# Refining a minibinder against a DUF2288 protein

The target is a DUF2288 domain-containing protein from Pseudomonadota.

Target sequence: MTNPKEILRAKVNLETAQMQWREMQRYFASGAAIFVAPELDLVETAYQMSEDNAPLISQWMAAGQFGKVTDEQAQVWWDADAVLWAVVVSPWVLVQPAGDDN

Starting binder sequence: QSEESRRKRRYREAFEVLIRALEENPGDTELASELFRKIMAARETYPDLYEEFAERFLAVRAAA

A model of the two together, with the target as the first chain:
Amino acid sequence: MTNPKEILRAKVNLETAQMQWREMQRYFASGAAIFVAPELDLVETAYQMSEDNAPLISQWMAAGQFGKVTDEQAQVWWDADAVLWAVVVSPWVLVQPAGDDN
Amino acid sequence: QSEESRRKRRYREAFEVLIRALEENPGDTELASELFRKIMAARETYPDLYEEFAERFLAVRAAA
């Protein structure tokens, strides 16, 4: 039997896309681009953010696994013409580099 | 093992969940429309998933 949480997680998963960093500059400029570390599950992270799970988000931020994309990181991705995994959790966009250790 | 392989597996799993949900509630026209759009959007990225799930979607709608 399919439950609402399963359905919502499936919908979030289907919203995940590879996007060029250069195409996300409006999110970066407004401070809405959020880095998600490669060791986190992007879909789970987006789901928990959509549920306003502030304690879990705070844990990730304290561990350096979640937070606004820095100017330095943005420049690295711009220079590399990077493609990142992305999902919109309005008004934010969560972005995750493709990691070799996945 | 690769990030793209993991994403493709997650896509398949998500389509399976939503097809099952539509089978359980065939009158949910919003779910049907949303699922159809997502299947169509997968055509360029994962054409094999598109072909499989387009057929399964049509079968679910025909049985409704």
């Amino acid at each position: 039997m399919t439950n609402p949480k399963e359905i919502l997680r499936a919908k979030v998963n289907l919203e995940t896309a590879q996007m060029q960093w250069r195409e996300m500059q409006r999110y970066f400029a407004s401070g809405a681009a959020i880095f998600v570390a490669p060791e986190l599950d992007l879909v789970e992270t987006a789901y928990q953010m959509s549920e306003d799970n502030a304690p879990l988000i705070s844990q990730w931020m304290a561990a350096g696994q979640f937070g606004k994309v820095t100017d330095e990181q943005a420049q690295v991705w711009w220079d590399a013409d990077a493609v990142l995994w992305a999902v919109v959790v309005s008004p934010w966009v969560l972005v995750q580099p493709a990691g070799d250790d996945n | 093992q690769s990030e793209e392989s993991r994403r493709k597996r997650r896509y398949r799993e998500a389509f399976e969940v939503l097809i099952r949900a539509l089978e359980e509630n065939p009158g949910d026209t919003e779910l049907a429309s949303e699922l159809f759009r997502k299947i169509m959007a997968a055509r360029e990225t994962y054409p094999d998933l598109y072909e499989e799930f387009a057929e399964r979607f049509l079968a679910v709608r025909a049985a409704a």

All structures and effects on binding described here come from computational prediction, not from measurement.

## 1. A14V, E24H and K38I

In the starting binder, Ala14 rests against target Ala10 and Leu14, Glu24 touches target Met1 and hydrogen-bonds to Thr2, and Lys38 contacts target Leu14 and forms a salt bridge with Glu15. With all three replaced, predicted affinity falls. The candidate has no reliable binding geometry, so the loss cannot be traced to one replacement. The starting design remains the current lead.

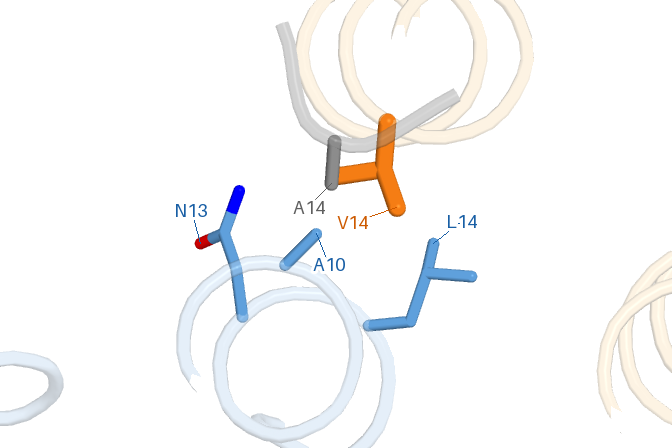
A14V beside target Ala10, Asn13 and Leu14, with the old side chain gray, the new one orange and target residues blue. In every panel, a dashed line is a polar contact in that particular model; the text follows the consensus of the predictions, so the two can differ.

## 2. R7H

Binder Arg7, in the first helix, lies against target Trp85 and hydrogen-bonds to the Thr16 backbone. The histidine candidate is predicted to bind more tightly and becomes the current lead. His7 keeps both interactions and adds a hydrogen bond to the Thr16 side chain, which may explain the gain.

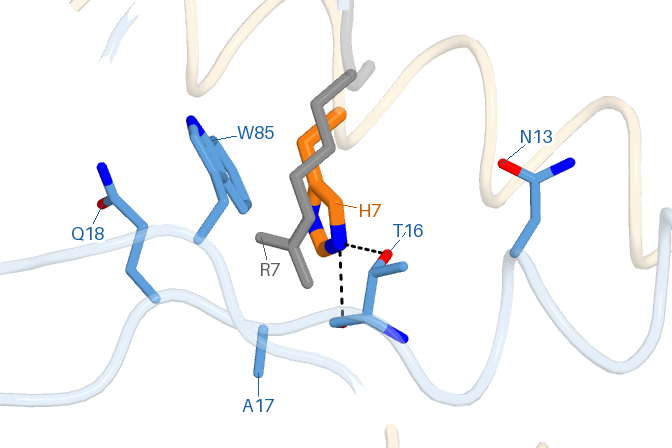
R7H near target Thr16 and Trp85.

## 3. A42Y

Binder Ala42, in the second helix, has no consistent contact with the target. Tyrosine here is disfavored by the calculation and is not kept. It reaches the target Thr16 backbone with a hydrogen bond, and binder Arg10 gains bonds to target Asn13 and Asp41. These added contacts do not explain the decline.

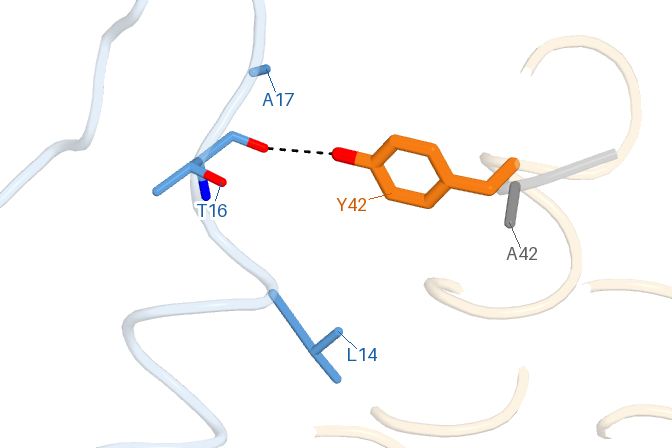
A42Y near target Leu14 and Thr16, with the old binder superimposed on the new pose.

## 4. K38R

Binder Lys38 lies along target Leu14 and Glu15, pairing with the latter's negative charge. Predicted affinity is lower with arginine, so lysine stays. Arginine makes the same contacts, leaving the cause unclear, although its broad charged group may fit less comfortably.

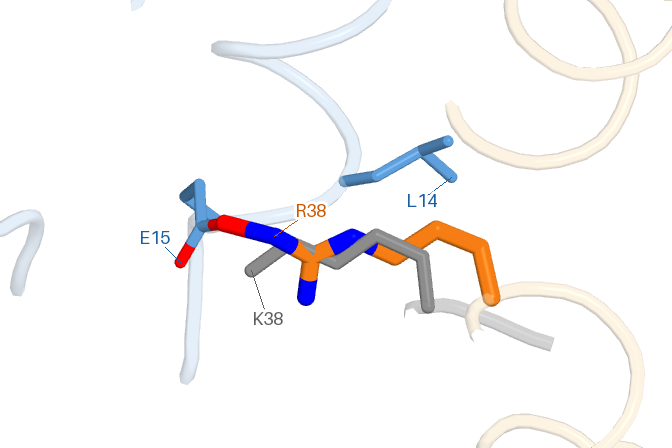
K38R beside target Leu14 and Glu15.

## 5. E3A

Glu3, near the binder's amino terminus, touches target Ala98. Shortening it to alanine leaves predicted affinity essentially unchanged, and the current lead stands. Ala3 makes no persistent contact, suggesting that the original one contributes little.

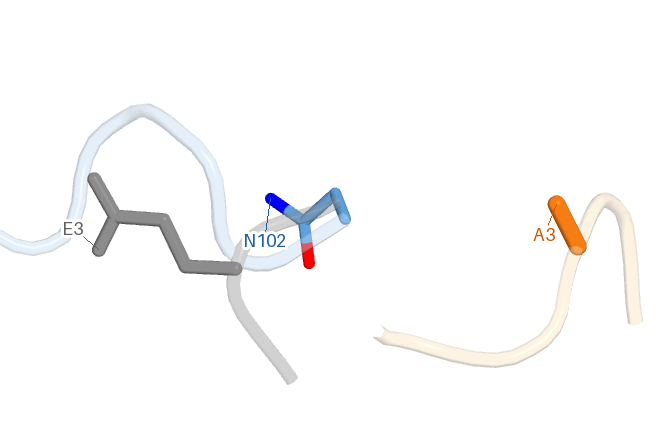
E3A near target Asn102, with the old binder superimposed on the new pose.

## 6. F15V, L18K and R20Y

Along the binder's first helix, Phe15 touches target Leu14, Leu18 nestles among target Ile7, Ala10 and Lys11, and Arg20 pairs with target Glu6. This candidate is predicted to bind far more weakly and is discarded. No dependable complex emerges. Placing a positive charge in a largely nonpolar patch beside target Lys11 is a plausible cause, but L18K is not tested alone.

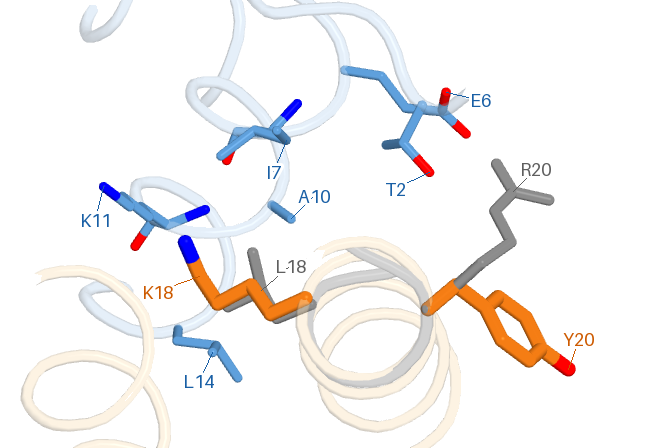
L18K and R20Y overlaid on the earlier pose, near target Glu6, Ile7, Ala10 and Lys11.

## 7. E3R, H7K and L18F

Binder Glu3 contacts target Ala98, His7 engages target Thr16 and Trp85, and Leu18 covers the target helix around Ala10. Predicted affinity falls sharply, and none of the replacements is kept. The binder's placement becomes uncertain. Phenylalanine may be too bulky for the leucine site, though losing the histidine could also matter.

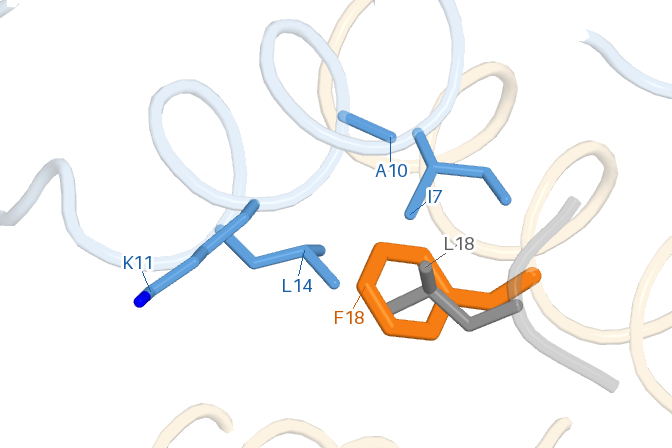
L18F among target Ile7, Ala10, Lys11 and Leu14.

## 8. K38Y

Tyrosine replaces binder Lys38, which contacts target Leu14 and forms the salt bridge with Glu15. The calculation favors this candidate, and K38Y joins R7H in the current lead. Tyr38 spreads across target Lys11, Leu14 and Glu15 and hydrogen-bonds to Glu15, while binder Arg10 gains a salt bridge to target Asp41. Better nonpolar packing probably outweighs the lost charge pair.

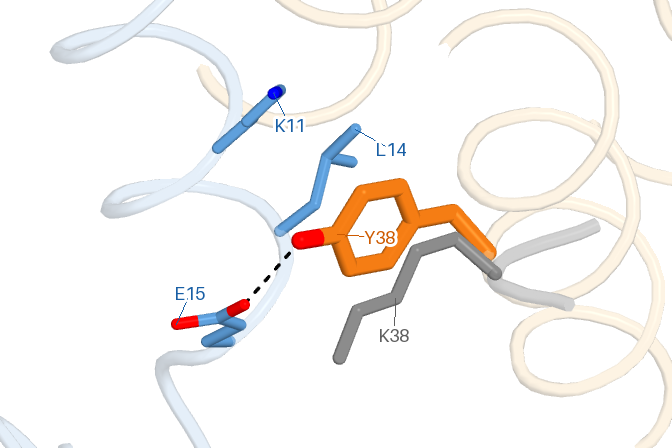
K38Y beside target Lys11, Leu14 and Glu15.

## 9. R10M, E24L and Y38D

Binder Arg10 pairs with target Asp41, Glu24 holds target Met1 and Thr2, and Tyr38 covers target Lys11, Leu14 and Glu15. Predicted affinity is much lower after these replacements, so the current lead is retained. No trustworthy arrangement is found. Methionine and leucine cannot make the old side-chain polar bonds, and aspartate may repel Glu15; any of these could contribute.

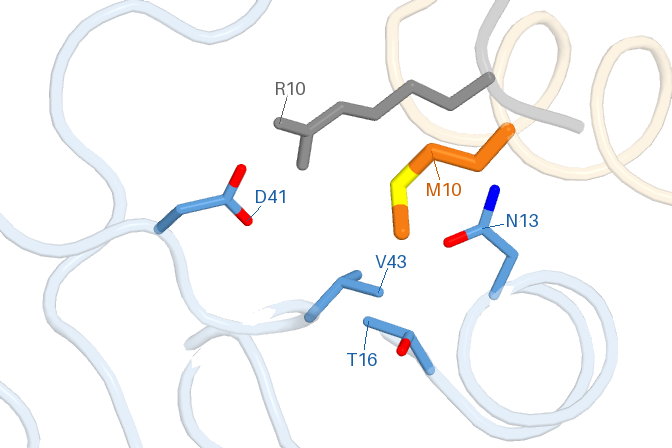
R10M near target Asn13, Asp41 and Val43.

## 10. Y11K

Binder Tyr11, in the first helix, leans on target Asn13 and Leu14 and hydrogen-bonds to the Leu14 backbone. With lysine, predicted affinity rises, and the replacement is carried forward. The new side chain still touches Leu14 but bonds to the backbones of Asn13 and Thr16 and to the Thr16 side chain. A flexible chain ending in an amino group seems well suited to this cluster of oxygen atoms. New polar contacts from binder Glu3 and Arg6 may also help, although His7 loses its bond to the target backbone.

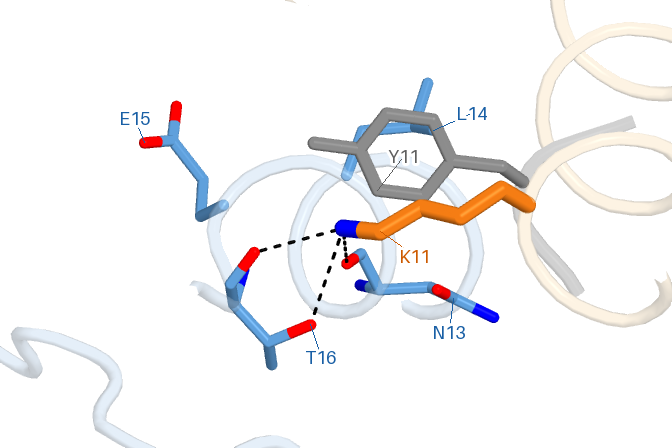
Y11K beside target Asn13, Leu14 and Thr16.

## 11. A42Y

Binder Ala42 still lacks a stable target contact, and tyrosine is introduced again. This time the candidate is predicted to bind more tightly and becomes the current lead. Tyr42 now rests on target Leu14 and hydrogen-bonds to its backbone, instead of that of Thr16. Since candidate 3 the binder has acquired K38Y and Y11K, and removing the ring at position 11 may have made room. The same replacement can have opposite effects in different surroundings.

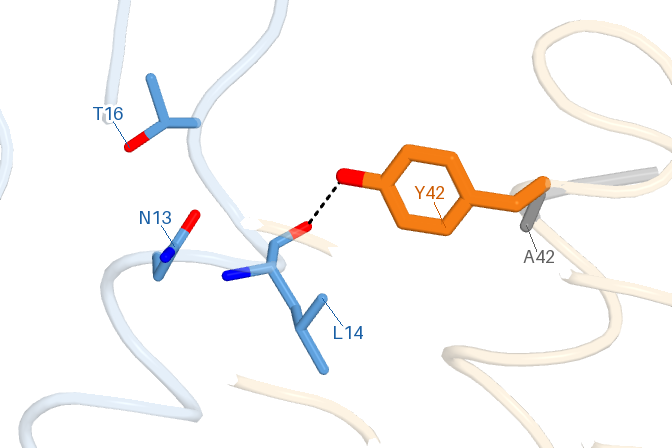
A42Y near target Asn13, Leu14 and Thr16.

## 12. A14V

Binder Ala14 sits against target Ala10, Asn13 and Leu14, at the center of the interface. Valine is strongly disfavored by the calculation, and alanine stays. The complex can no longer be modelled reliably, probably because this close approach leaves no room for a branched side chain. The same crowding could have affected candidate 1.

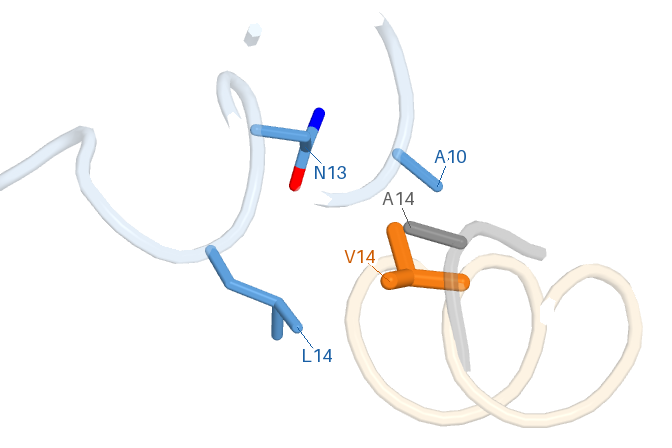
A14V facing target Ala10, Asn13 and Leu14.

## 13. H7R, V17T and T45S

Binder His7 now rests on target Trp85, Val17 touches target Glu6 and Ala10, and the loop residue Thr45 has no regular partner. Predicted affinity is higher, and all three replacements enter the current lead. Arg7 retains Trp85 and adds a hydrogen bond to target Gln96, Thr17 keeps valine's contacts, and Ser45 remains unengaged. Binder Lys11 also gains contacts with target Thr16 and Trp85. Arginine may suit the altered neighborhood, despite the result of candidate 2, but its contribution is not isolated.

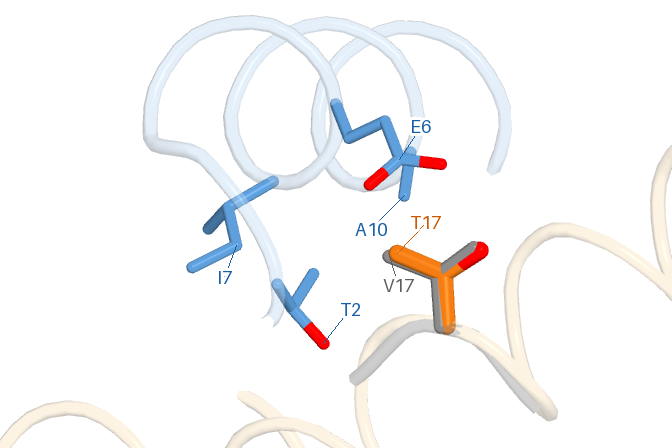
V17T near target Glu6 and Ala10.

## 14. F15Y, E34T and Y46H

Binder Phe15 contacts target Leu14, Glu34 forms a salt bridge with target Lys11, and the loop residue Tyr46 grazes target Trp85. Predicted affinity falls steeply, and the candidate is set aside. Tyr15 and Thr34 preserve the packing, but the salt bridge disappears, and neither His46 nor binder Lys11 holds contact with Trp85. The lost charge pair or a poorly accommodated hydroxyl at position 15 could be responsible.

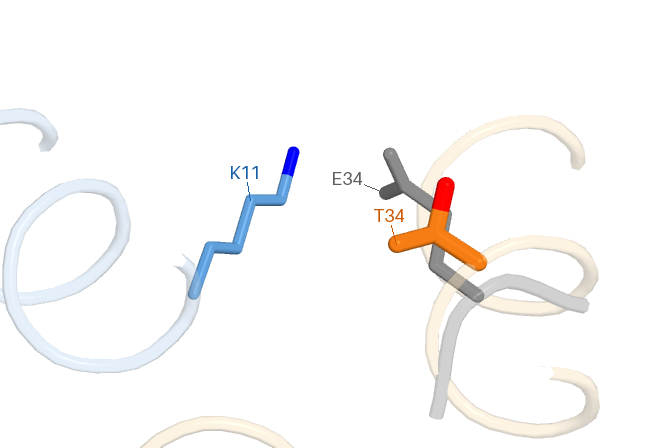
E34T beside target Lys11.

## 15. K11L

Binder Lys11 hydrogen-bonds to target Asn13 and Thr16 while lying against Leu14 and Trp85. The leucine candidate is predicted to bind much more weakly and is dropped. Leu11 only brushes Asn13 and Leu14, and binder Arg7 loses its bond to target Gln96. A nonpolar side chain apparently cannot substitute for lysine's hydrogen bonds.

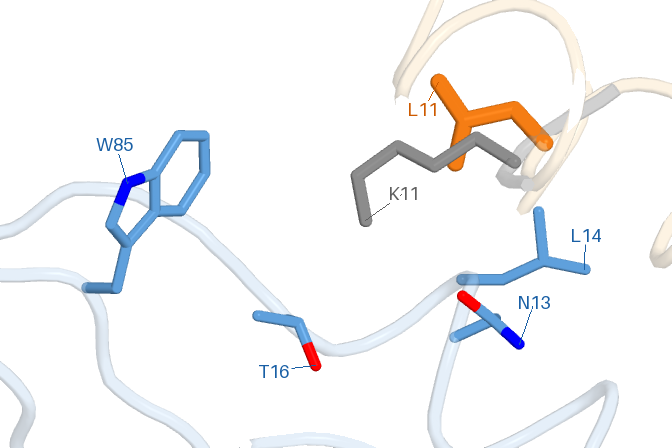
K11L among target Asn13, Leu14, Thr16 and Trp85.

## 16. K11S

The same binder lysine, bonded to target Asn13 and Thr16, is changed to serine. Predicted affinity is far lower, so lysine remains. Ser11 scarcely reaches the target, and binder Arg7 and Tyr42 lose their hydrogen bonds to target Gln96 and Leu14, respectively. The position seems to require length as well as polarity.

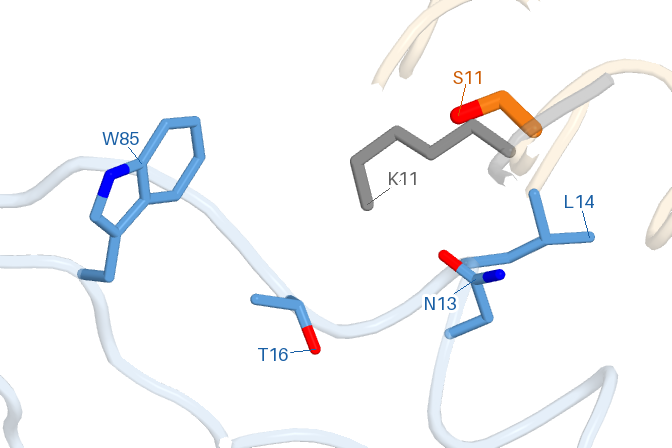
K11S among target Asn13, Leu14, Thr16 and Trp85.

## 17. Y38L

Binder Tyr38 covers target Lys11, Leu14 and Glu15 and hydrogen-bonds to Glu15. With leucine, predicted affinity is about the same, and the current lead keeps tyrosine. Leu38 contacts Leu14 and Glu15 without the hydrogen bond. This suggests that nonpolar packing matters most here, although a new salt bridge from binder Arg37 to target Glu15 may compensate.

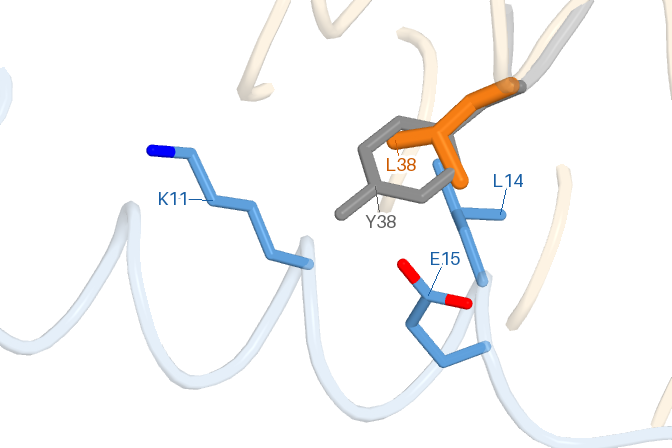
Y38L beside target Lys11, Leu14 and Glu15.

## 18. K11E, L18Q and A21L

Binder Lys11 bonds to target Asn13 and Thr16, Leu18 meets target Ile7, Ala10 and Lys11, and Ala21 fits against target Thr2 and Ile7. The calculation heavily disfavors this candidate, which is not adopted. It yields no credible binding mode. Glutamate cannot donate lysine's hydrogen bonds, glutamine makes a nonpolar contact polar, and leucine may crowd position 21, but their effects cannot be separated.

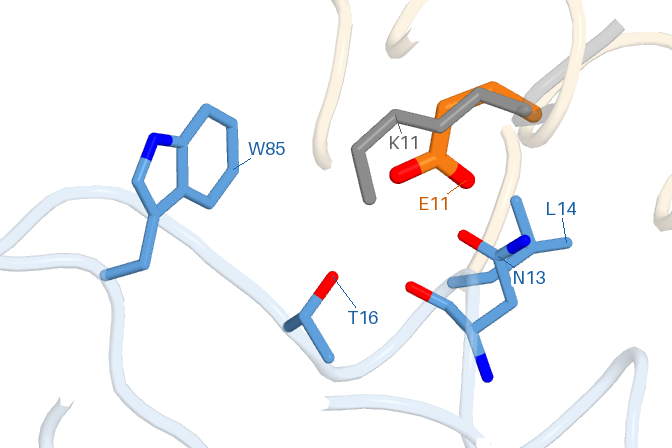
K11E overlaid on the earlier pose, near target Asn13, Leu14, Thr16 and Trp85.

## What this target wants from a binder

Candidate 13 is the best design overall, with a confidently modelled interface and much higher predicted affinity than the start. It carries Y11K, V17T, K38Y, A42Y and T45S, with position 7 back at arginine.

Final binder sequence: QSEESRRKRRKREAFETLIRALEENPGDTELASELFRYIMAYRESYPDLYEEFAERFLAVRAAA

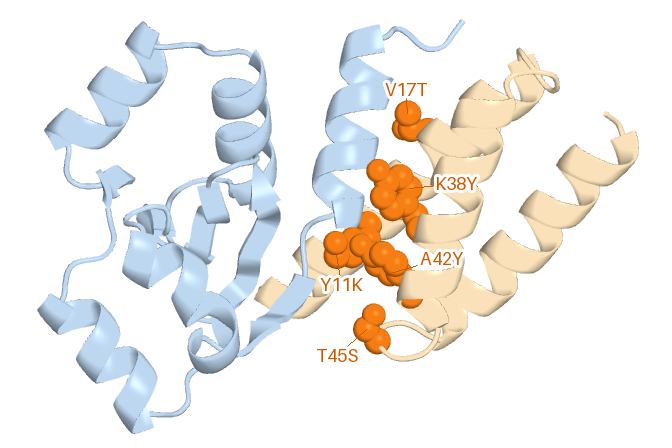
The final complex, with the target pale blue, the binder pale orange and side chains that differ from the start as orange spheres.

The predictions favor a binder that surrounds target Leu14 with close packing and donates hydrogen bonds to the nearby backbone. Single replacements support a small alanine at binder position 14, a lysine at 11 that reaches target Asn13 and Thr16, and tyrosine or leucine at 38. Tyrosine at 42 is favored once binder Lys11 and Tyr38 are present.

Combined replacements suggest, less firmly, keeping binder Phe15, Leu18 and Ala21 as nonpolar contacts. Around them, the modelled interface pairs binder Arg7 with target Trp85 and Gln96, Arg10 with target Asp41, Glu24 with target Thr2, and Glu34 with target Lys11.

The predictions argue against added bulk at binder position 14, short or nonpolar side chains at 11, and arginine at 38. More tentatively, they discourage polar or bulky replacements for Leu18 and removal of the salt bridges made by Arg10 and Glu34.